Substitutions in a minibinder against Ybl138

Target, Ybl138 from Escherichia coli (possibly one domain of the protein): MGRFQDGFRNGKKNIVSYYGNLLRVYLSSPVWSLVNYSLRHSQLESVSGFIAYRQKQMHTLKEIIAKPRLTGREFHDVRKIISQQVSYYDTLRSLDPENKEALQISRFLAAINGLMGDKHDDMVADDMENRQSYDAPMALDSDIRQRLELLISRFPL

Starting binder, 67 residues: MTPTEQLINKLIRSLEKYPSSKRVIKIVELYLTVLIYFFNQFSEEEKEKVRELYKLWKKLKEEVEAQ

Modelled complex:
């Protein structure tokens, strides 16, 4: 049963749609005149604002995984960030097929995302069968933790 | 033409005007990061513009780094 997709869907729409809408408003014709001026004069506040938001997301990821135990919601929030990075590097690979570094990073992220998807399915099944509450803090698997820590150190946003 | 296409055209023109400027190349790199994050939400016409921008940016970045 594909219950992983159901739990992930609600979080994905809110965050991606919110920042996608902000970018589209920012790219409107009047806003673009200001952005173009800033680009020519090295004023990057709008783009820097988005980059700062991404850095804050990575900091939040770091704080969550520093905990010895995570709830299902915390685990889901971390995976949502990872899924955004998977999408980013999949796009980068399509734009730059000869980029071996992007291929290696994409494969690394896909492996993390797969492990987390499998774990999340187990967490949902355990909750449904009353073995472990989805909302109760649970130990983060050491192989997932180690991979997330490596990701954070390689991409210090 | 959509606002996203207009933005990308302006970025392309900036690279063409200042092809050796490390500052302009870096600014476009930051915009590309944002565009790549939202790539899957773009129309096929917008996606093609992102591909054009990326190709030009990559070429110019590599030329400047070879100096």
């Amino acid at each position: 049963m594909g219950r992983f997709q159901d739990g992930f869907r609600n979080g994905k729409k809110n965050i991606v749609s919110y920042y996608g809408n902000l970018l589209r408003v920012y790219l409107s014709s009047p806003v673009w005149s200001l952005v173009n001026y800033s680009l020519r004069h090295s004023q990057l506040e709008s783009v820097s604002g988005f980059i700062a938001y991404r850095q804050k997301q990575m900091h939040t990821l770091k704080e969550i995984i520093a905990k010895p135990r995570l709830t299902g919601r915390e685990f889901h929030d971390v995976r949502k960030i990872i899924s955004q990075q998977v999408s980013y590097y999949d796009t980068l690979r399509s734009l730059d097929p000869e980029n071996k570094e992007a291929l290696q990073i994409s494969r690394f992220l896909a492996a993390i995302n797969g492990l987390m998807g499998d774990k999340h399915d187990d967490m949902v099944a355990d909750d449904m069968e009353n073995r472990q509450s989805y909302d109760a803090p649970m130990a983060l698997d050491s192989d997932i933790r180690q991979r997330l820590e490596l990701l954070i150190s390689r991409f210090p946003l | 033409m959509t606002p996203t296409e207009q933005l990308i055209n302006k970025l392309i023109r900036s690279l063409e005007k200042y092809p050796s400027s490390k500052r302009v190349i870096k600014i476009v790199e930051l915009y590309l990061t944002v565009l790549i994050y939202f790539f899957n939400q773009f129309s096929e016409e917008e996606k093609e513009k992102v591909r054009e921008l990326y190709k030009l940016w990559k070429k110019l970045k590599e030329e400047v780094e070879a100096q």

The site is largely helical. In the starting design, the binder's second helix lies against target V47, F50, R54, Y88, T91 and L95. Its third helix meets target L92, L95 and D96, and its first reaches target L27, S28, S29 and W32. All structures and effects described here are computed predictions for the interface, not measurements.

Each step makes substitutions in the binder and is compared with the incumbent, the best design so far.

1. Q: Binder Y37, in the second helix, rests against target F50, R54 and Y88. What does Y37I do? A: It is predicted to impair binding, and the starting design stays. Isoleucine reaches the same residues, but the binder moves and its V50 loses target L95. A short, branched side chain probably fills this aromatic patch less well than a flat ring.

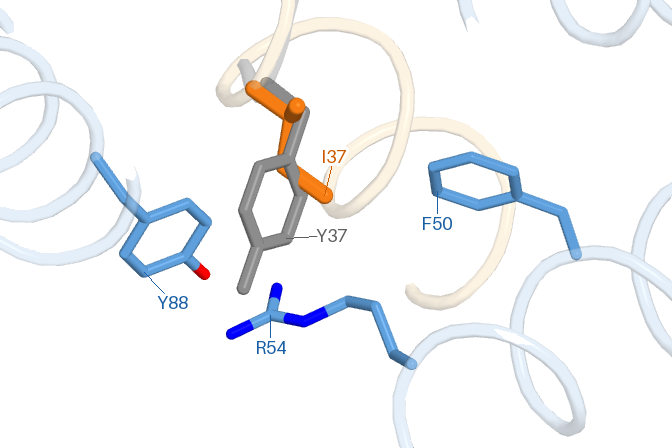
Y37I beside target F50, R54 and Y88, with the old side chain gray, the new one orange and target residues blue. Each close-up shows one of several predicted models, with close polar atoms joined by dashes; the text counts only contacts that most of the models share.

2. Q: In the second helix, Y31 touches target V47, Y37 the F50 patch, and F39 target T91 and L95, while N40 hydrogen-bonds to target S87. How does Y31P/Y37R/F39M/N40W fare? A: Predicted binding is far weaker, and the complex cannot be modelled reliably. Proline may disrupt the helix, and arginine would bring positive charge near target R54, but neither can be singled out.

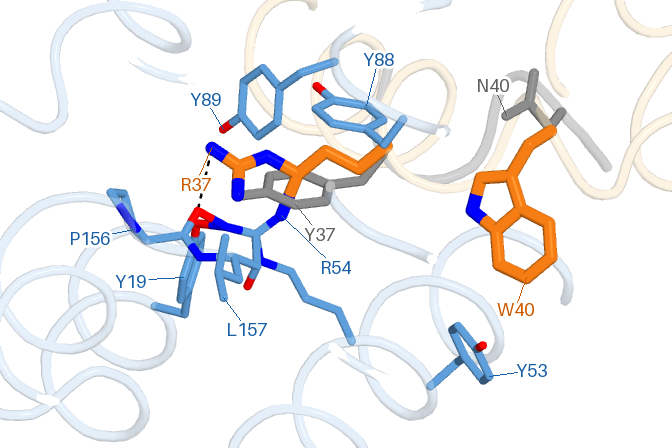
Y37R and N40W with target residues including Y53, R54, Y88 and Y89.

3. Q: S14 has no regular target partner, I36 meets target Y88, T91 and L95, and Y37 sits by target F50. Y54, in the third helix, lies against target L92, L95 and D96 and hydrogen-bonds to D96. What follows from S14D/I36L/Y37N/Y54W? A: The variant is a much poorer predicted binder, with no dependable placement on the target. Losing the ring at 37 and the hydroxyl at 54 could both contribute.

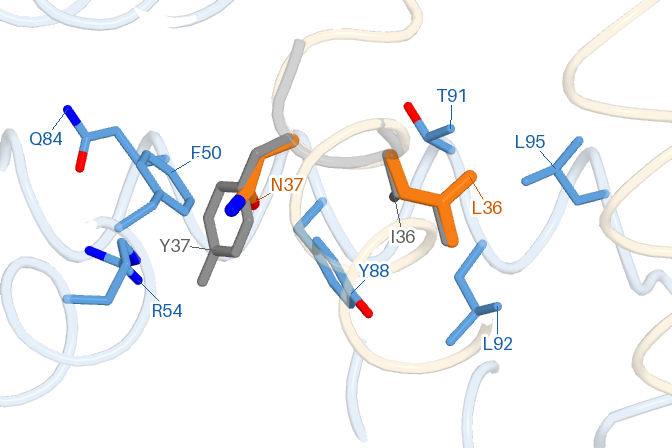
Y37N and I36L with target F50, R54, Y88, T91 and L95.

4. Q: L7 touches target L27 and W32, K10 touches target W32, R51 meets target L95, and Y54 bonds to target D96. What is the effect of L7F/K10S/R51Y/Y54F? A: This set is predicted to impair binding severely. The binder repositions, F7 meets target L23 instead, and S10 only grazes W32. Y51 and F54 keep their predecessors' neighbours, but phenylalanine has no hydroxyl to offer D96. That lost hydrogen bond is one plausible cost among several.

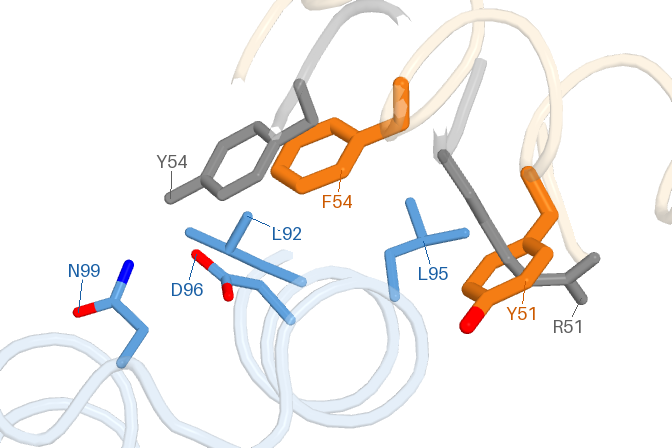
Y54F and R51Y with target L92, L95, D96 and N99.

5. Q: L30, in the second helix, contacts target V47. Does L30M change anything? A: Predicted binding is essentially unchanged, so the incumbent stays. Methionine reaches target S48 and I51 as well as V47, and as the binder adjusts, its L7 and K10 meet target Y26. Either hydrophobic side chain seems acceptable here, and additional contacts need not bring a gain.

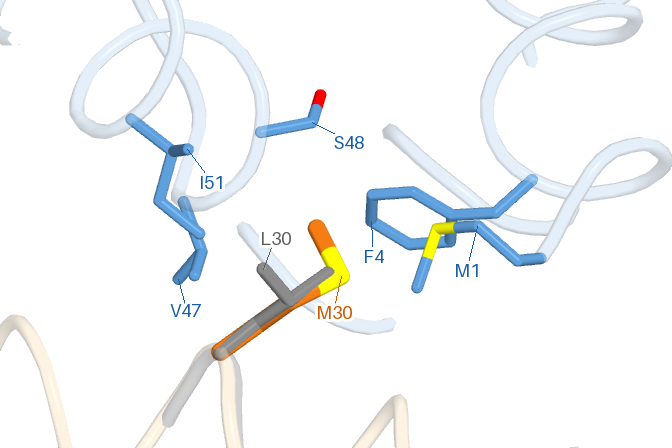
L30M with target V47, S48 and I51.

6. Q: K10, in the first helix, lies against target W32, and Y37 against target F50, R54 and Y88. How does K10H/Y37F compare? A: It is expected to be a stronger binder and becomes the incumbent. In a shifted arrangement, H10 only brushes W32, while F37 keeps the tyrosine's partners. Dropping the hydroxyl while retaining the ring may suit this largely nonpolar patch, although the two substitutions are not tested separately.

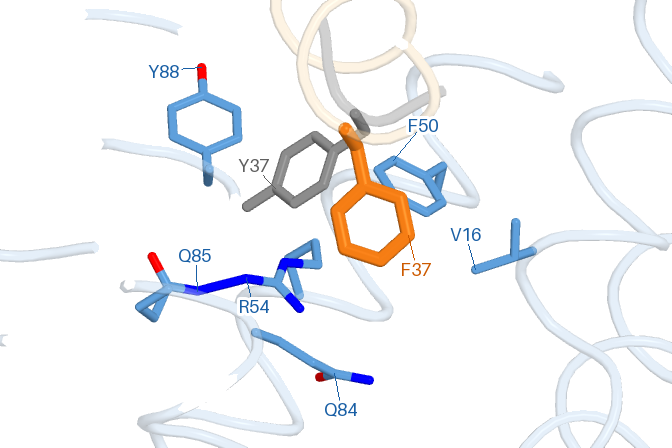
Y37F with target F50, R54, Q84 and Y88.

7. Q: In the incumbent, F38 touches target F50, and F39 touches target T91 and L95. What happens with F38I/F39W? A: Predicted binding is weaker. Both new side chains keep those partners, though the binder moves, so the contacts do not reveal the cause. Isoleucine may cover F50 less well, or tryptophan may be too bulky beside L95.

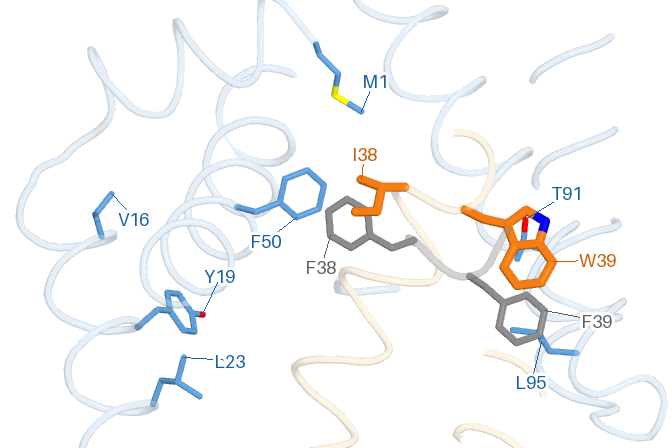
F38I and F39W with target F50, T91 and L95.

8. Q: P3 in the first helix, I27 in the second and F42 in a loop now lack consistent target contacts, while R51 meets target L95. What does P3A/I27T/F42Q/R51Y do? A: The result is expected to be a far weaker binder, and its position on the target is uncertain. Hydrophobic residues such as I27 and F42 may support the binder's own fold, so polar replacements could do harm indirectly. R51Y may also share the blame.

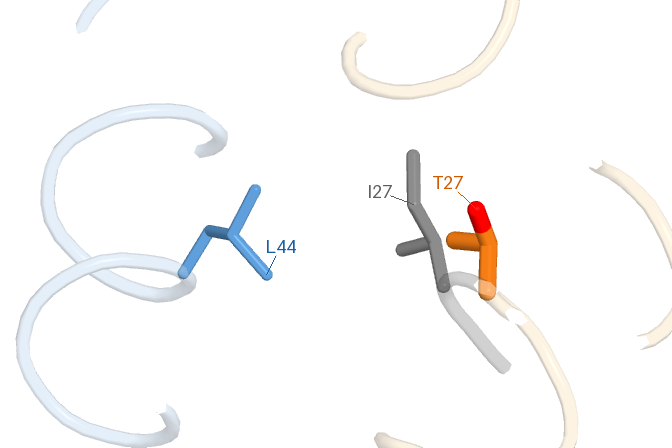
I27T with target L44.

9. Q: F37 occupies the patch formed by target F50, R54 and Y88, and Y54 contacts target L92, L95 and D96. How does F37I/Y54L fare? A: It is predicted to impair binding greatly, and no trustworthy complex emerges. Both positions stay hydrophobic but lose their rings, and position 54 can no longer hydrogen-bond to D96. Together with step 1, this suggests that hydrophobicity alone is not enough at 37.

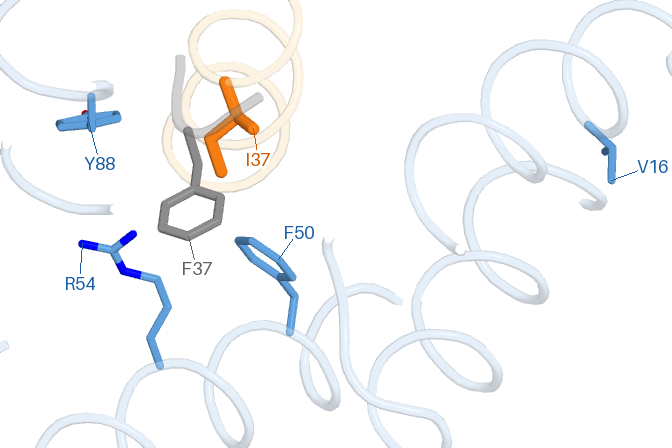
F37I with target F50, R54 and Y88.

10. Q: R51, in the third helix, lies against target L95. What is the effect of R51M alone? A: The variant is a poorer predicted binder. Methionine still touches L95, so the contacts leave the result unexplained. Arginine's positive charge may be useful near target D96, although no salt bridge between them is seen.

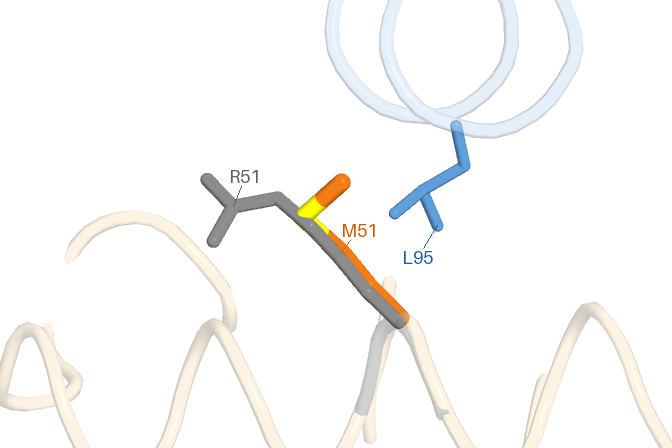
R51M with target L95.

11. Q: L30 now lightly touches target V47 and I51, and Q41, also in the second helix, has no regular partner. What comes of L30H/Q41N? A: Predicted binding weakens. The binder resettles, with H30 closer against V47 and I51, and N41 just reaching target V16. A polar ring may suit those nonpolar residues less well than leucine or methionine does, but the shorter side chain at 41 could also matter.

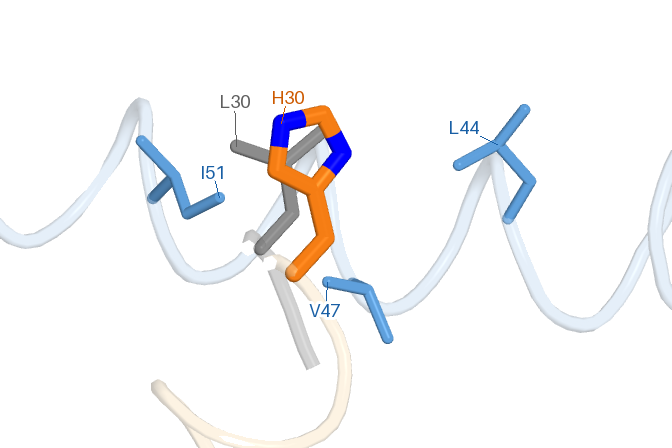
L30H with target L44, V47 and I51.

12. Q: Q6 and Q41 have no lasting target contacts, H10 grazes target W32, and N40 grazes target S87 and T91. How does Q6K/H10F/N40G/Q41E compare? A: It is expected to be a weaker binder. After a shift, F10 nestles against target L23, L27 and V35, and binder I27 also meets L23. K6 skims target S38, E41 skims target M1, and G40 loses contact. Glycine both removes a polar side chain and tends to destabilize helices, which may outweigh the new packing.

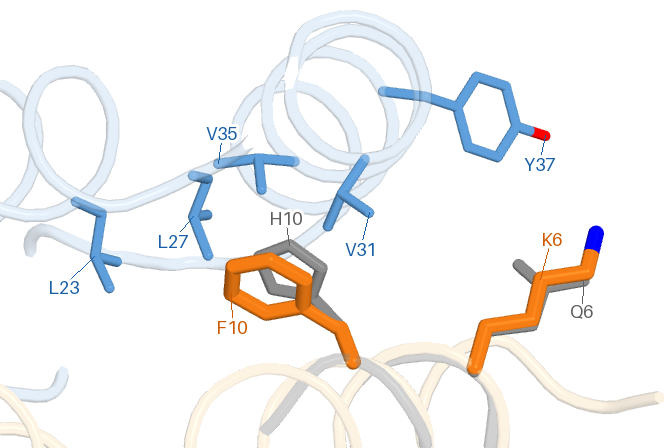
H10F and Q6K with target L23, L27, V31 and V35.

13. Q: Y31 touches target V47, F37 and F38 both meet target F50, and K58, in the third helix, forms a salt bridge with target D96. What does Y31W/F37L/F38I/K58L do? A: Predicted binding is much weaker, and the modelled complex is too uncertain to interpret. Removing both rings beside F50 along with the charge that pairs with D96 is a likely cause, though the separate costs are unknown.

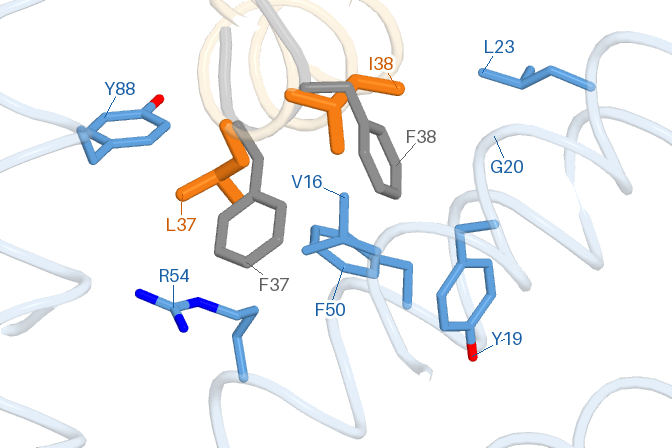
F37L and F38I with target Y19, F50, R54 and Y88.

14. Q: H10 brushes target W32, and T33, in the second helix, brushes target Y88. Loop residues Y18 and S21 have no regular target partners. What follows from H10R/Y18N/S21D/T33Q? A: The set is predicted to improve binding and becomes the incumbent. The binder shifts, R10 still only brushes W32, and N18 and D21 remain without partners. The longer Q33 lightly touches target F50 as well as Y88. These small differences do not explain the gain or assign it to one substitution.

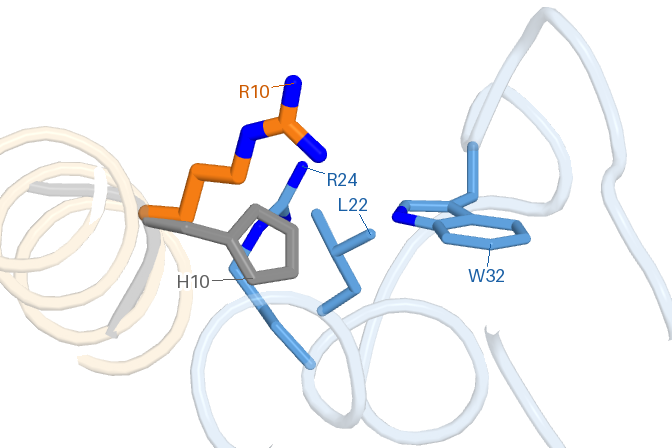
H10R with target L22, R24 and W32.

15. Q: Q6, in the first helix, makes no consistent target contact in the incumbent. What about Q6K on its own? A: Predicted binding stays about level, and the substitution is not kept. K6 has no partner either, although the binder moves and its R23 meets target Y26. Position 6 appears to lie outside the working interface of this design.

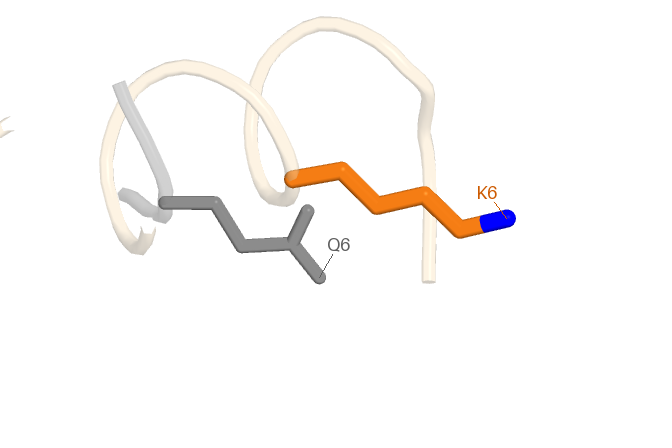
Q6K, with no target residue close enough to be drawn.

16. Q: Q33 lightly touches target F50 and Y88. How does Q33K fare? A: The variant is a better predicted binder and takes over as incumbent. The binder shifts, with K33 making similarly light contact with the same residues. The gain belongs to this substitution, but the contacts do not show why. A positive charge near aromatic rings can be favorable, which is one possible reason.

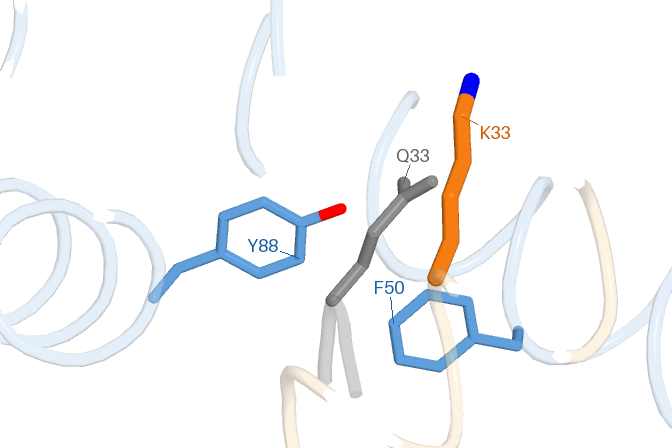
Q33K with target F50 and Y88.

17. Q: R10 and N18 have no steady partners, K33 grazes target F50 and Y88, and F37 lies against target F50, R54, Q84 and Y88. What does R10K/N18Y/K33T/F37Y do? A: It is expected to be a far weaker binder, so the incumbent stays. In the altered arrangement, K10 meets target L34 and Y18 has no partner. T33 settles against F50 and R54, while Y37 loses R54. These substitutions restore the starting sequence except for D21, which suggests that S21D alone does not account for the earlier gains.

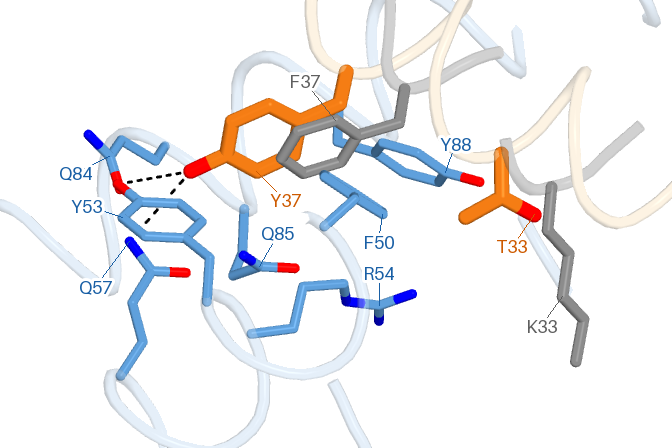
F37Y and K33T with target F50, R54, Q84 and Y88.

The best design overall comes from step 16 and carries K10R/Y18N/S21D/T33K/Y37F relative to the start. Its predicted binding is far stronger than the starting design's, and its interface is modelled with confidence.

Final binder: MTPTEQLINRLIRSLEKNPSDKRVIKIVELYLKVLIFFFNQFSEEEKEKVRELYKLWKKLKEEVEAQ

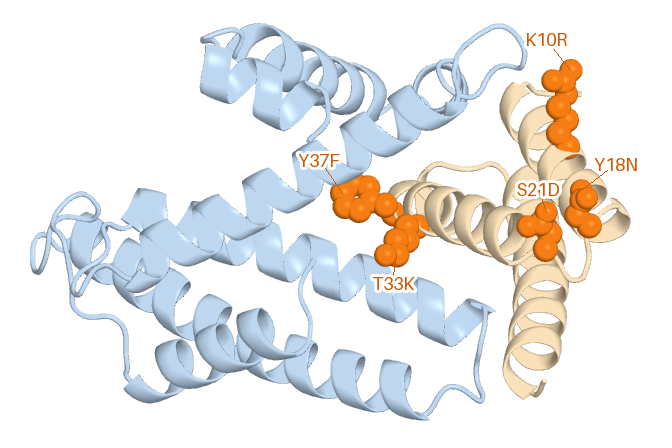
The final complex, with the target pale blue, the binder pale orange and side chains that differ from the start as orange spheres.

The predictions favor an interface carried by the binder's second and third helices. At its center, they favor an aromatic ring at 37, with phenylalanine in the best design, against target F50, R54, Q84 and Y88. Binder V34 and F38 add nonpolar cover for target F50, and lysine is preferred to glutamine nearby at 33. On one side, leucine or methionine at 30 and Y31 meet target V47. On the other, binder I36, F39, V50, R51 and Y54 gather around target L95, with arginine preferred to methionine at 51.

The best design also has polar partners for the target: Y54 and K58 for D96, N40 for S87, Y31 for the backbone of Q43, and Q41 for the backbone of L27 and S28. These look worth preserving, although they are altered only in combinations.

The predictions argue against replacing the ring at 37 with an aliphatic or polar side chain. More tentatively, they discourage proline or glycine in the second helix and the removal of the groups that bond to target D96. Extra contacts, particularly from the first helix, do not by themselves signal stronger predicted binding.